Side-chain replacements in a minibinder against a Cannabis sativa phosphotransfer protein

The target is the histidine-containing phosphotransfer protein of Cannabis sativa, with this sequence: MVAFNHSQQLVYFYRSKQEQGILDSDFDLLETCRVEGNPLFLSEIIDFFIKDTDEKMEELTRFMSVETDDFNFSKIDQVAHNIKGCSASIGGCRVALACQEFHQACNHKSKEECLSIFRKVKQEYKILHDTLTQMRQMDKAKHGGGSSSSEN

The starting design is a helical minibinder of 89 residues: NEEEEEEEELKERKQEVEEFLESIAEELEHVEDEELREELAEVLKKLFKILKKMSDDNLARKGSLLNPAEFVGRYIKEEIREYKEKAKQ

Folding the sequences together gives this model.
Amino acid sequence: MVAFNHSQQLVYFYRSKQEQGILDSDFDLLETCRVEGNPLFLSEIIDFFIKDTDEKMEELTRFMSVETDDFNFSKIDQVAHNIKGCSASIGGCRVALACQEFHQACNHKSKEECLSIFRKVKQEYKILHDTLTQMRQMDKAKHGGGSSSSEN
Amino acid sequence: NEEEEEEEELKERKQEVEEFLESIAEELEHVEDEELREELAEVLKKLFKILKKMSDDNLARKGSLLNPAEFVGRYIKEEIREYKEKAKQ
């Protein structure tokens, strides 16, 4: 068996995640945008997504922590829609689908439905977050390879 | 006429993304760090190239790329913002 180089490992990894349905084909556009002048582009866009989405997940956590009378379904729906859009744009189709369920739950004004959906969104986001974090590490190793001492 | 409405919505969406990317291109011209400006300009050129390949007869098929293209545009805008904040220090 021939060992993969770092570039092959990254491609194999995200193709595997696409086969598993964790990422869809929208992710491919991000690699298409990679330019020679920015070898860490993928790592930087992953960091951008995670920072933005972590903030939105924290906001949802706060909205879910209030009493029923204070539950703001309109803001929950808006934040969930934003998470759906960002996740879809990076190829995070499972997170996007889970977030889509918030619209109906908010129209029903059901705290219980929102809490259930948020549990699912957190589970899917953890999977996506772990996936992107591994890709970030692989991307940095690929382009930080001038210090490949760990391979020895 | 749902098909005609969906096509018109996609054309409007494409124009919105184009205008957004054009506004970013204008902001980028004012970034004095040549290395950062050229790096981000290369990414932006790729985004415009993707949009240029979208025509009325293939928009239904290619229109899904508008969302990730806009997302990359938002990334560029954030990089410019961070650059400006550092320049104030």

The site is mostly helical. Target residues Leu29, Leu30, Cys33, Phe41, Ile45, Phe48 and Phe49 form a hydrophobic surface, bordered by Asp26, Glu44, Lys51, Asp52, Ser89 and a loop from Arg34 to Asn38. The binder's second helix meets this loop, and its third helix lies along the hydrophobic surface. All structures and effects on binding are computed with a model, not measured. Each variant is made from, and compared with, the best design so far, called the parent sequence.

The predicted interaction between the target and the P68I variant benefits. In the binder's third helix, Pro68 contacts target Leu29 and Ser89; isoleucine keeps both and also reaches Asp26 and Leu30. The larger side chain probably covers this patch more fully, and removing proline may suit the helix. Elsewhere, binder Glu78 gains a salt bridge to target Lys51, while binder Ile50 and Val72 lose contacts. P68I is carried forward.

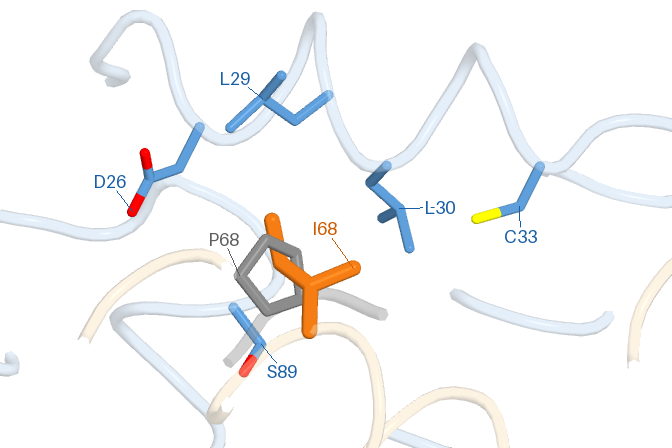
P68I is shown with the old side chain in gray, the new one in orange, and target Asp26, Leu29, Leu30, Cys33 and Ser89 in blue. Each close-up shows one of several predicted models, with close polar atoms joined by dashes; the discussion ignores those that don't recur across predictions.

All told, the E39I/E79K variant is predicted to bind the target more strongly. Binder Glu79 sits beside the similarly charged target Glu44, and lysine turns that repulsion into a salt bridge. In the second helix, Glu39 only grazes the target loop, whereas Ile39 rests against its Gly37. Binder Tyr75 also gains a hydrogen bond to target Asn38. The charge reversal is a plausible cause, but the replacements are not tested separately. Both enter the parent sequence.

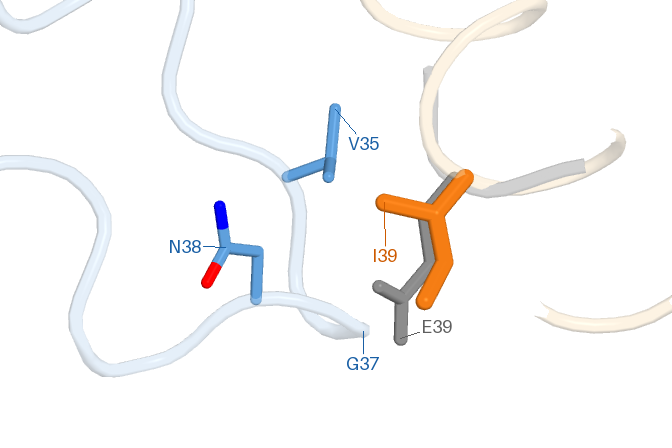
E39I is shown with target Val35, Gly37 and Asn38.

With E42M/F71D on the binder, predicted affinity falls sharply relative to the parent sequence. The variant cannot be placed reliably on the target, so its contacts are unknown. In the parent, Glu42 touches target Val35, while Phe71 nestles among target Ile45, Phe48, Phe49, Cys86 and Ser89. Burying a carboxylate in place of that ring would be costly and is the likelier cause.

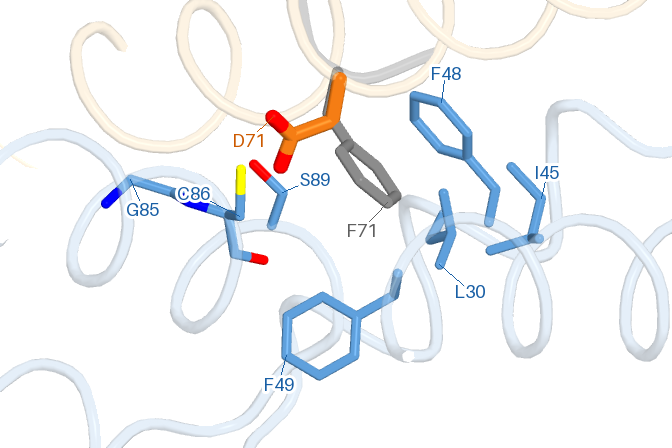
F71D is laid onto the parent's pose, with target Ile45, Phe48, Phe49, Cys86 and Ser89.

K14R and V43Q make the binder engage the target about as well as before, according to the model. Position 14, in the first helix, has no lasting target contact as lysine or arginine. In the second helix, Gln43 lies against target Val35 just as valine does, which suggests that this position tolerates a polar side chain. The parent sequence is retained.

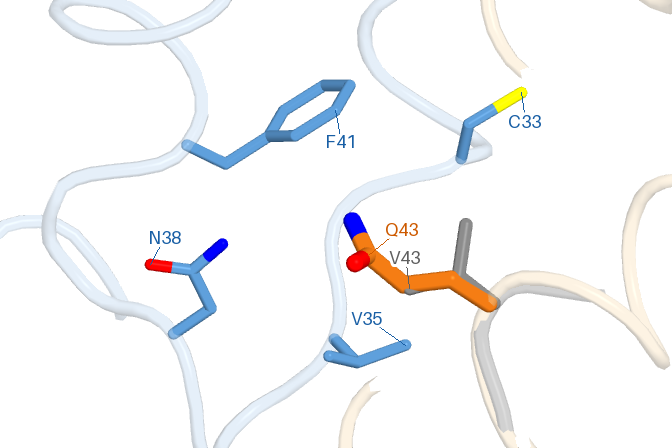
V43Q is shown with target Cys33, Val35, Asn38 and Phe41.

Per the model, V72W probably impairs recognition of the target severely. Binder Val72 contacts target Cys33; tryptophan also touches Leu30, Arg34 and Ile45 and forms a hydrogen bond to the Leu30 backbone. However, binder Val43 loses target Val35, binder Tyr75 loses its bond to target Asn38, and binder Ile39 shifts along the loop. The bulky indole may crowd a closely fitted region, so that its added contacts come at its neighbours' expense. Valine stays.

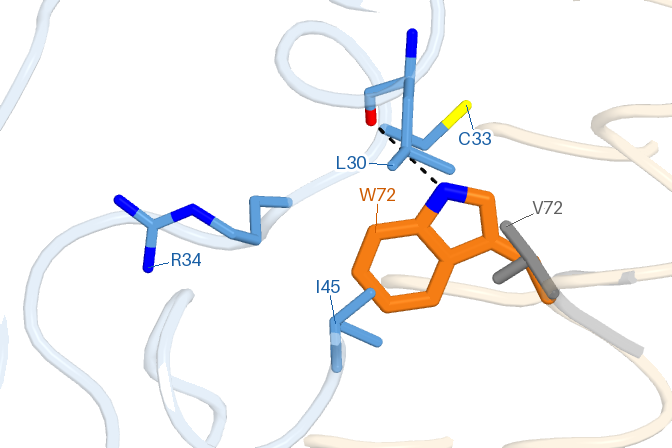
V72W is shown with target Leu30, Cys33, Arg34 and Ile45.

The modelled interaction between the target and the E42I/L47F/R74M/E78A variant suffers. Binder Ile42 still touches target Val35, and binder Phe47 meets target Cys33 more fully than leucine does. In the third helix, Met74 and Ala78 both stay against target Phe48. Methionine adds target Cys86 and avoids the like charge of Lys56, but gives up arginine's salt bridge to Asp52. That loss may outweigh the added hydrophobic contact, although contacts with target Gly37 and Asn38 also disappear and no replacement is isolated. None is kept.

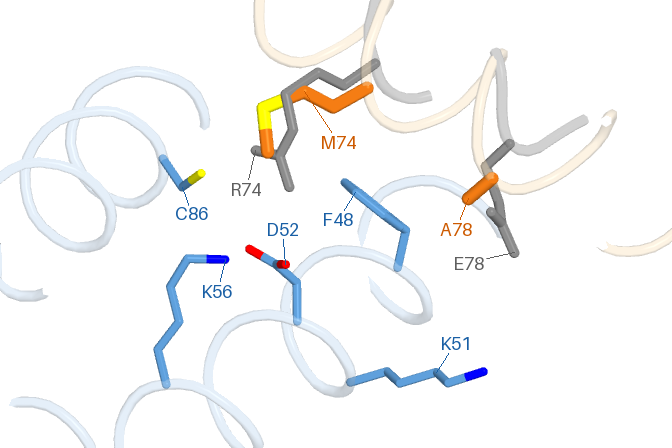
R74M and E78A are shown with target Phe48, Lys51, Asp52, Lys56 and Cys86.

Overall, the K79F variant is expected to bind the target more weakly. Binder Lys79 forms a salt bridge with target Glu44, which phenylalanine merely brushes, and binder Tyr75 loses its hydrogen bond to target Asn38. This single replacement supports the inference that a positive charge suits position 79, and lysine remains.

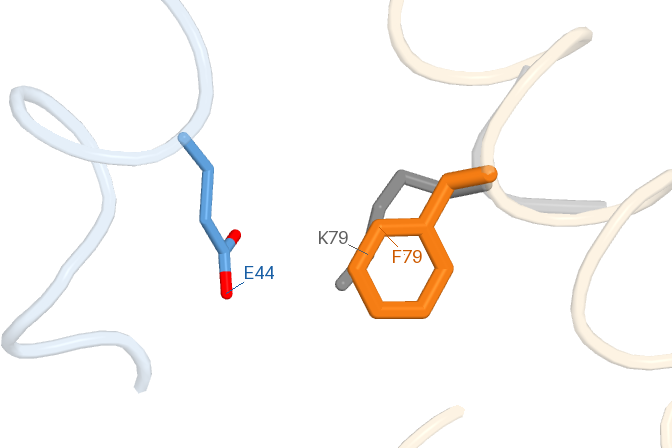
K79F is shown with target Glu44.

With N58D/Y75F on the binder, computed affinity roughly matches that of the parent sequence. Position 58, in a binder loop, makes no persistent target contact in either form. Binder Phe75 lacks the tyrosine's hydrogen bonds to target Asn38 and Glu44, but its ring still lies against Phe41, Glu44, Ile45 and Phe48. The ring therefore seems to matter more than the hydroxyl. The variant is not adopted.

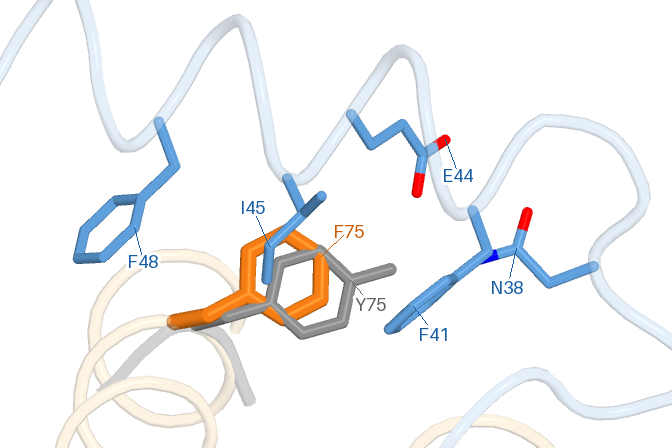
Y75F is shown with target Asn38, Phe41, Glu44, Ile45 and Phe48.

I39T and E42D leave the binder's predicted hold on the target about the same. Binder Thr39 touches target Asn38 where isoleucine touches Gly37, and the shorter binder Asp42 still reaches target Val35. These loop-facing positions appear undemanding about side-chain size. The parent sequence is unchanged.

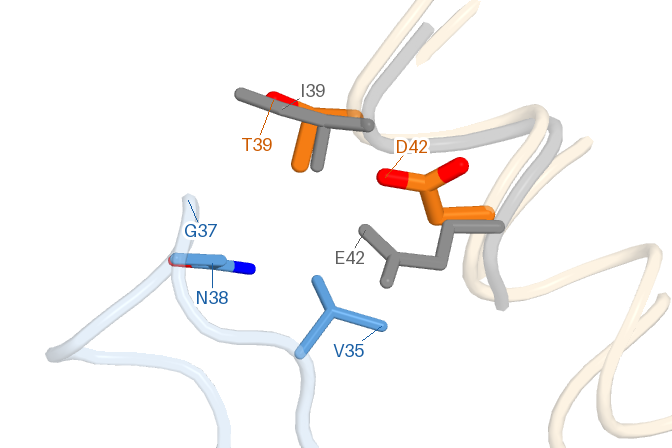
I39T and E42D are shown with target Val35, Gly37 and Asn38.

Per the model, V43Q/R61M/S64R/I76V probably enhances recognition of the target. Binder Ser64 forms a hydrogen bond to target Asp26; arginine instead makes a salt bridge there, a hydrogen bond to Ser25 and a contact with Leu29. Binder Met61, like the arginine it replaces, touches target Leu29, and position 76 still has no stable target contact. Binder Gln43 trades target Val35 for Phe41 and a hydrogen bond to the Cys33 backbone. Nearby, binder Glu42 gains a bond to the target loop's backbone while Lys46 loses one, and binder Leu47 settles against target Cys33. Arg64 is an appealing explanation, since V43Q made little difference earlier, but glutamine now sits differently and the contributions cannot be separated. All four are carried forward.

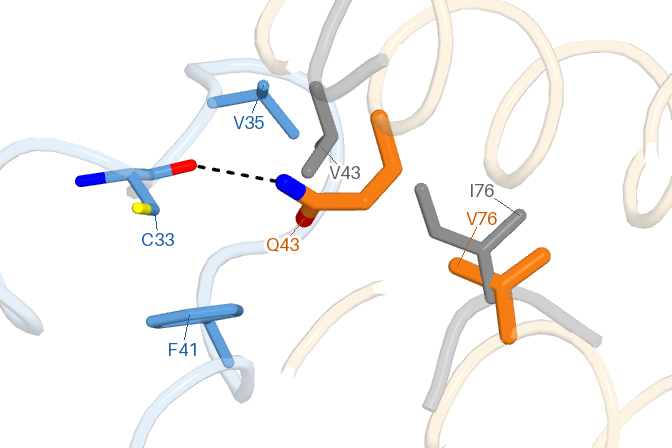
V43Q and I76V are shown with target Cys33, Val35 and Phe41.

The predicted interaction between the target and the E42R/I68T/V72I/E82Y variant is essentially unaffected. Binder Thr68 keeps target Leu29 but loses Leu30 and Ser89, while binder Ile72 picks up Leu30, possibly in compensation. Binder Arg42 retains target Val35 and a bond to the Glu36 backbone. Binder Tyr82 forfeits the glutamate's salt bridge to target Lys51. Gains and losses may cancel, and the parent sequence stands.

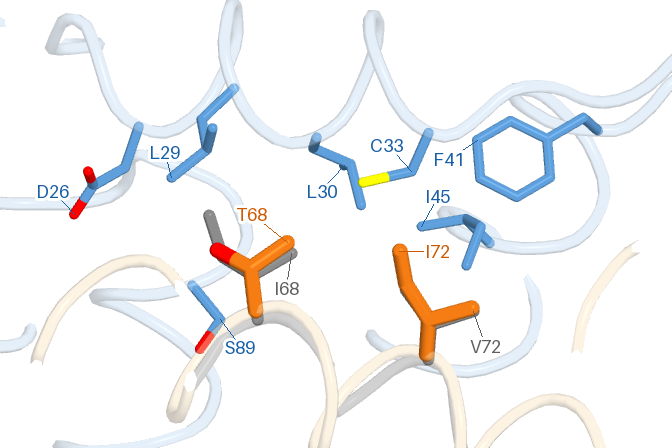
I68T and V72I are shown with target Leu29, Leu30, Cys33, Phe41 and Ser89.

All told, the E42A variant binds the target much like the parent in the model. Binder Glu42 lies against target Val35 and forms hydrogen bonds to the backbone of Glu36 and Gly37, whereas alanine only skims Val35. These bonds apparently add little, perhaps because water can satisfy the loop equally well. Glutamate is retained.

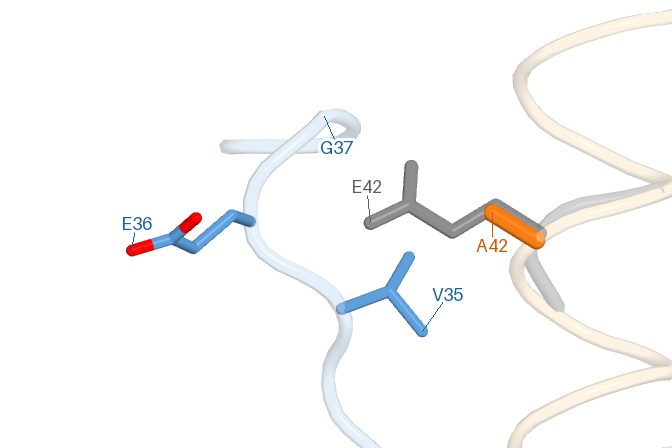
E42A is shown with target Val35, Glu36 and Gly37.

With Y75W on the binder, predicted affinity is about level with the parent sequence. Tryptophan preserves the contacts with target Glu44, Ile45 and Phe48, but the tyrosine's hydrogen bonds disappear, as does the salt bridge from binder Lys79 to target Glu44. An aromatic ring again seems sufficient, and its larger surface may offset the lost polar contacts. Tyrosine stays.

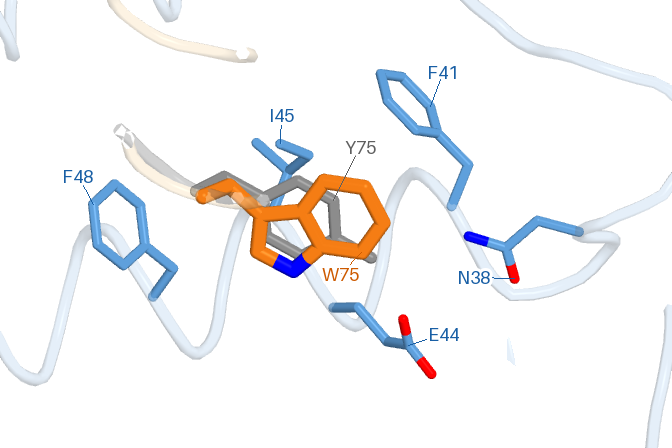
Y75W is shown with target Asn38, Phe41, Glu44, Ile45 and Phe48.

I39V, K46Q, L47D and Y75K together make the design bind the target far worse in the prediction. No dependable bound arrangement emerges, so only the parent's contacts offer clues. There, binder Ile39 touches target Asn38, binder Lys46 and Leu47 meet target Cys33, and binder Tyr75 covers target Ile45 and Phe48. New charges at positions 47 and 75 would face nonpolar surface, a likely but unproven cause. The variant is discarded.

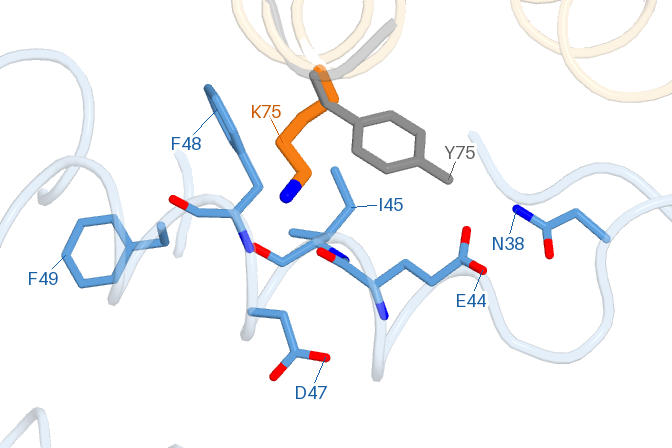
Y75K is laid onto the parent's pose, with target Asn38, Glu44, Ile45 and Phe48.

Per the model, R64L/N67S/V72K/Y75E probably impairs recognition of the target greatly. The complex is too uncertain for new contacts to be assigned. Leucine cannot reproduce the salt bridge from binder Arg64 to target Asp26, whereas binder Asn67 bonds to target Ser89 through its backbone, as serine also could. Binder Lys72 and Glu75 would bring charges onto the hydrophobic surface, the latter beside target Glu44. Several of these changes may contribute, and none is kept.

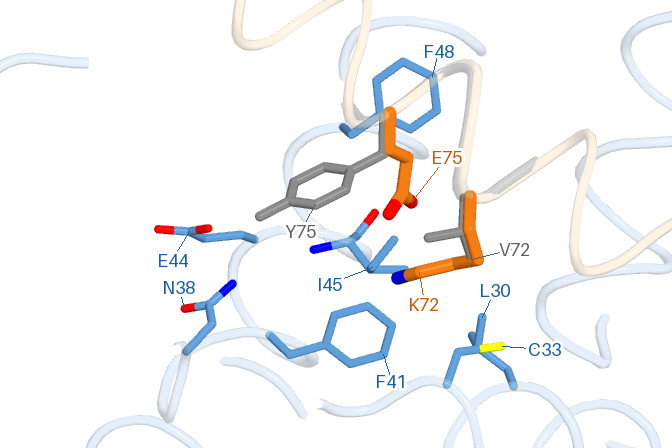
V72K and Y75E are laid onto the parent's pose, with target Cys33, Phe41, Glu44, Ile45 and Phe48.

The computed interaction between the target and the I39M/L65P/Y75I/K79E variant suffers heavily. Binder Ile75 still touches target Ile45 and Phe48 but loses Glu44 and Asn38, and binder Glu79 restores the repulsion with target Glu44. Binder Pro65 gives up target Leu29 and may distort the third helix, where Asn67 loses its bond to target Ser89 and Phe71 loses target Phe49. Binder Met39 adds a contact with target Gly37, apparently too little to compensate. The variant is set aside.

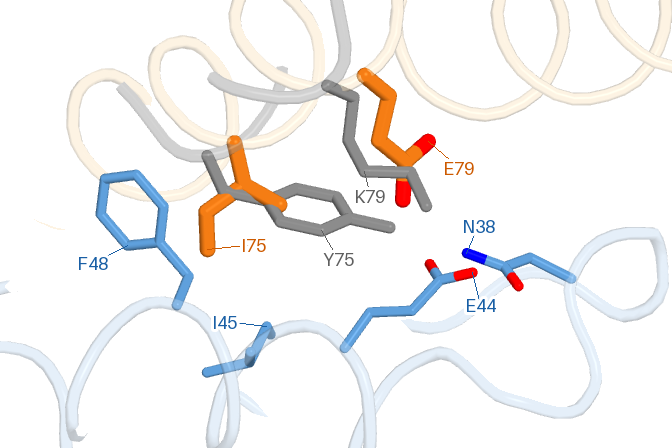
Y75I and K79E are shown with target Asn38, Glu44, Ile45 and Phe48.

The best design overall carries E39I, V43Q, R61M, S64R, P68I, I76V and E79K. It is predicted to bind far better than the starting design, with a confidently modelled interface.

Its sequence is: NEEEEEEEELKERKQEVEEFLESIAEELEHVEDEELREILAEQLKKLFKILKKMSDDNLAMKGRLLNIAEFVGRYVKEKIREYKEKAKQ

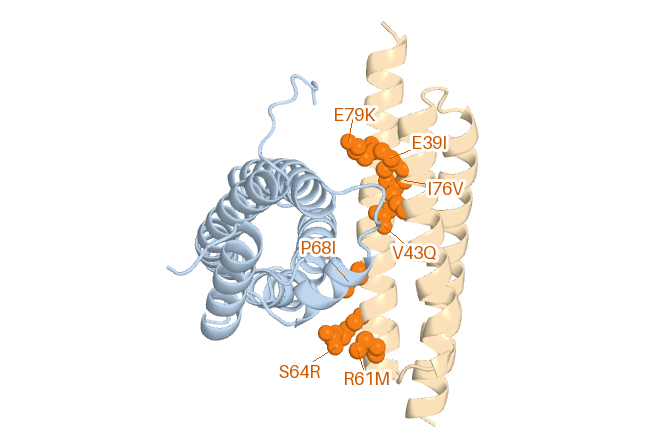
The final complex is shown with the target in pale blue, the binder in pale orange, and side chains that differ from the start as orange spheres.

For this target, the predictions favor a binder helix with a closely fitted hydrophobic face. Binder Phe71 occupies the patch around target Ile45, Phe48 and Phe49, and position 75 takes an aromatic ring, with tyrosine, phenylalanine and tryptophan performing similarly. Binder position 72 suits a modest aliphatic residue against target Cys33. At position 68, facing target Leu29 and Leu30, isoleucine is preferred to proline.

Around this face, the predictions favor complementary charges: binder Lys79 opposite target Glu44 and, on evidence from combined replacements only, binder Arg64 and Arg74 opposite target Asp26 and Asp52. Binder positions 39, 42 and 43, near the target loop, are more permissive. The predictions disfavor tryptophan at binder position 72 and phenylalanine at 79. Combined replacements also argue against an acid at 79, proline at 65, a nonaromatic residue at 75, and charges at 47, 71 or 72.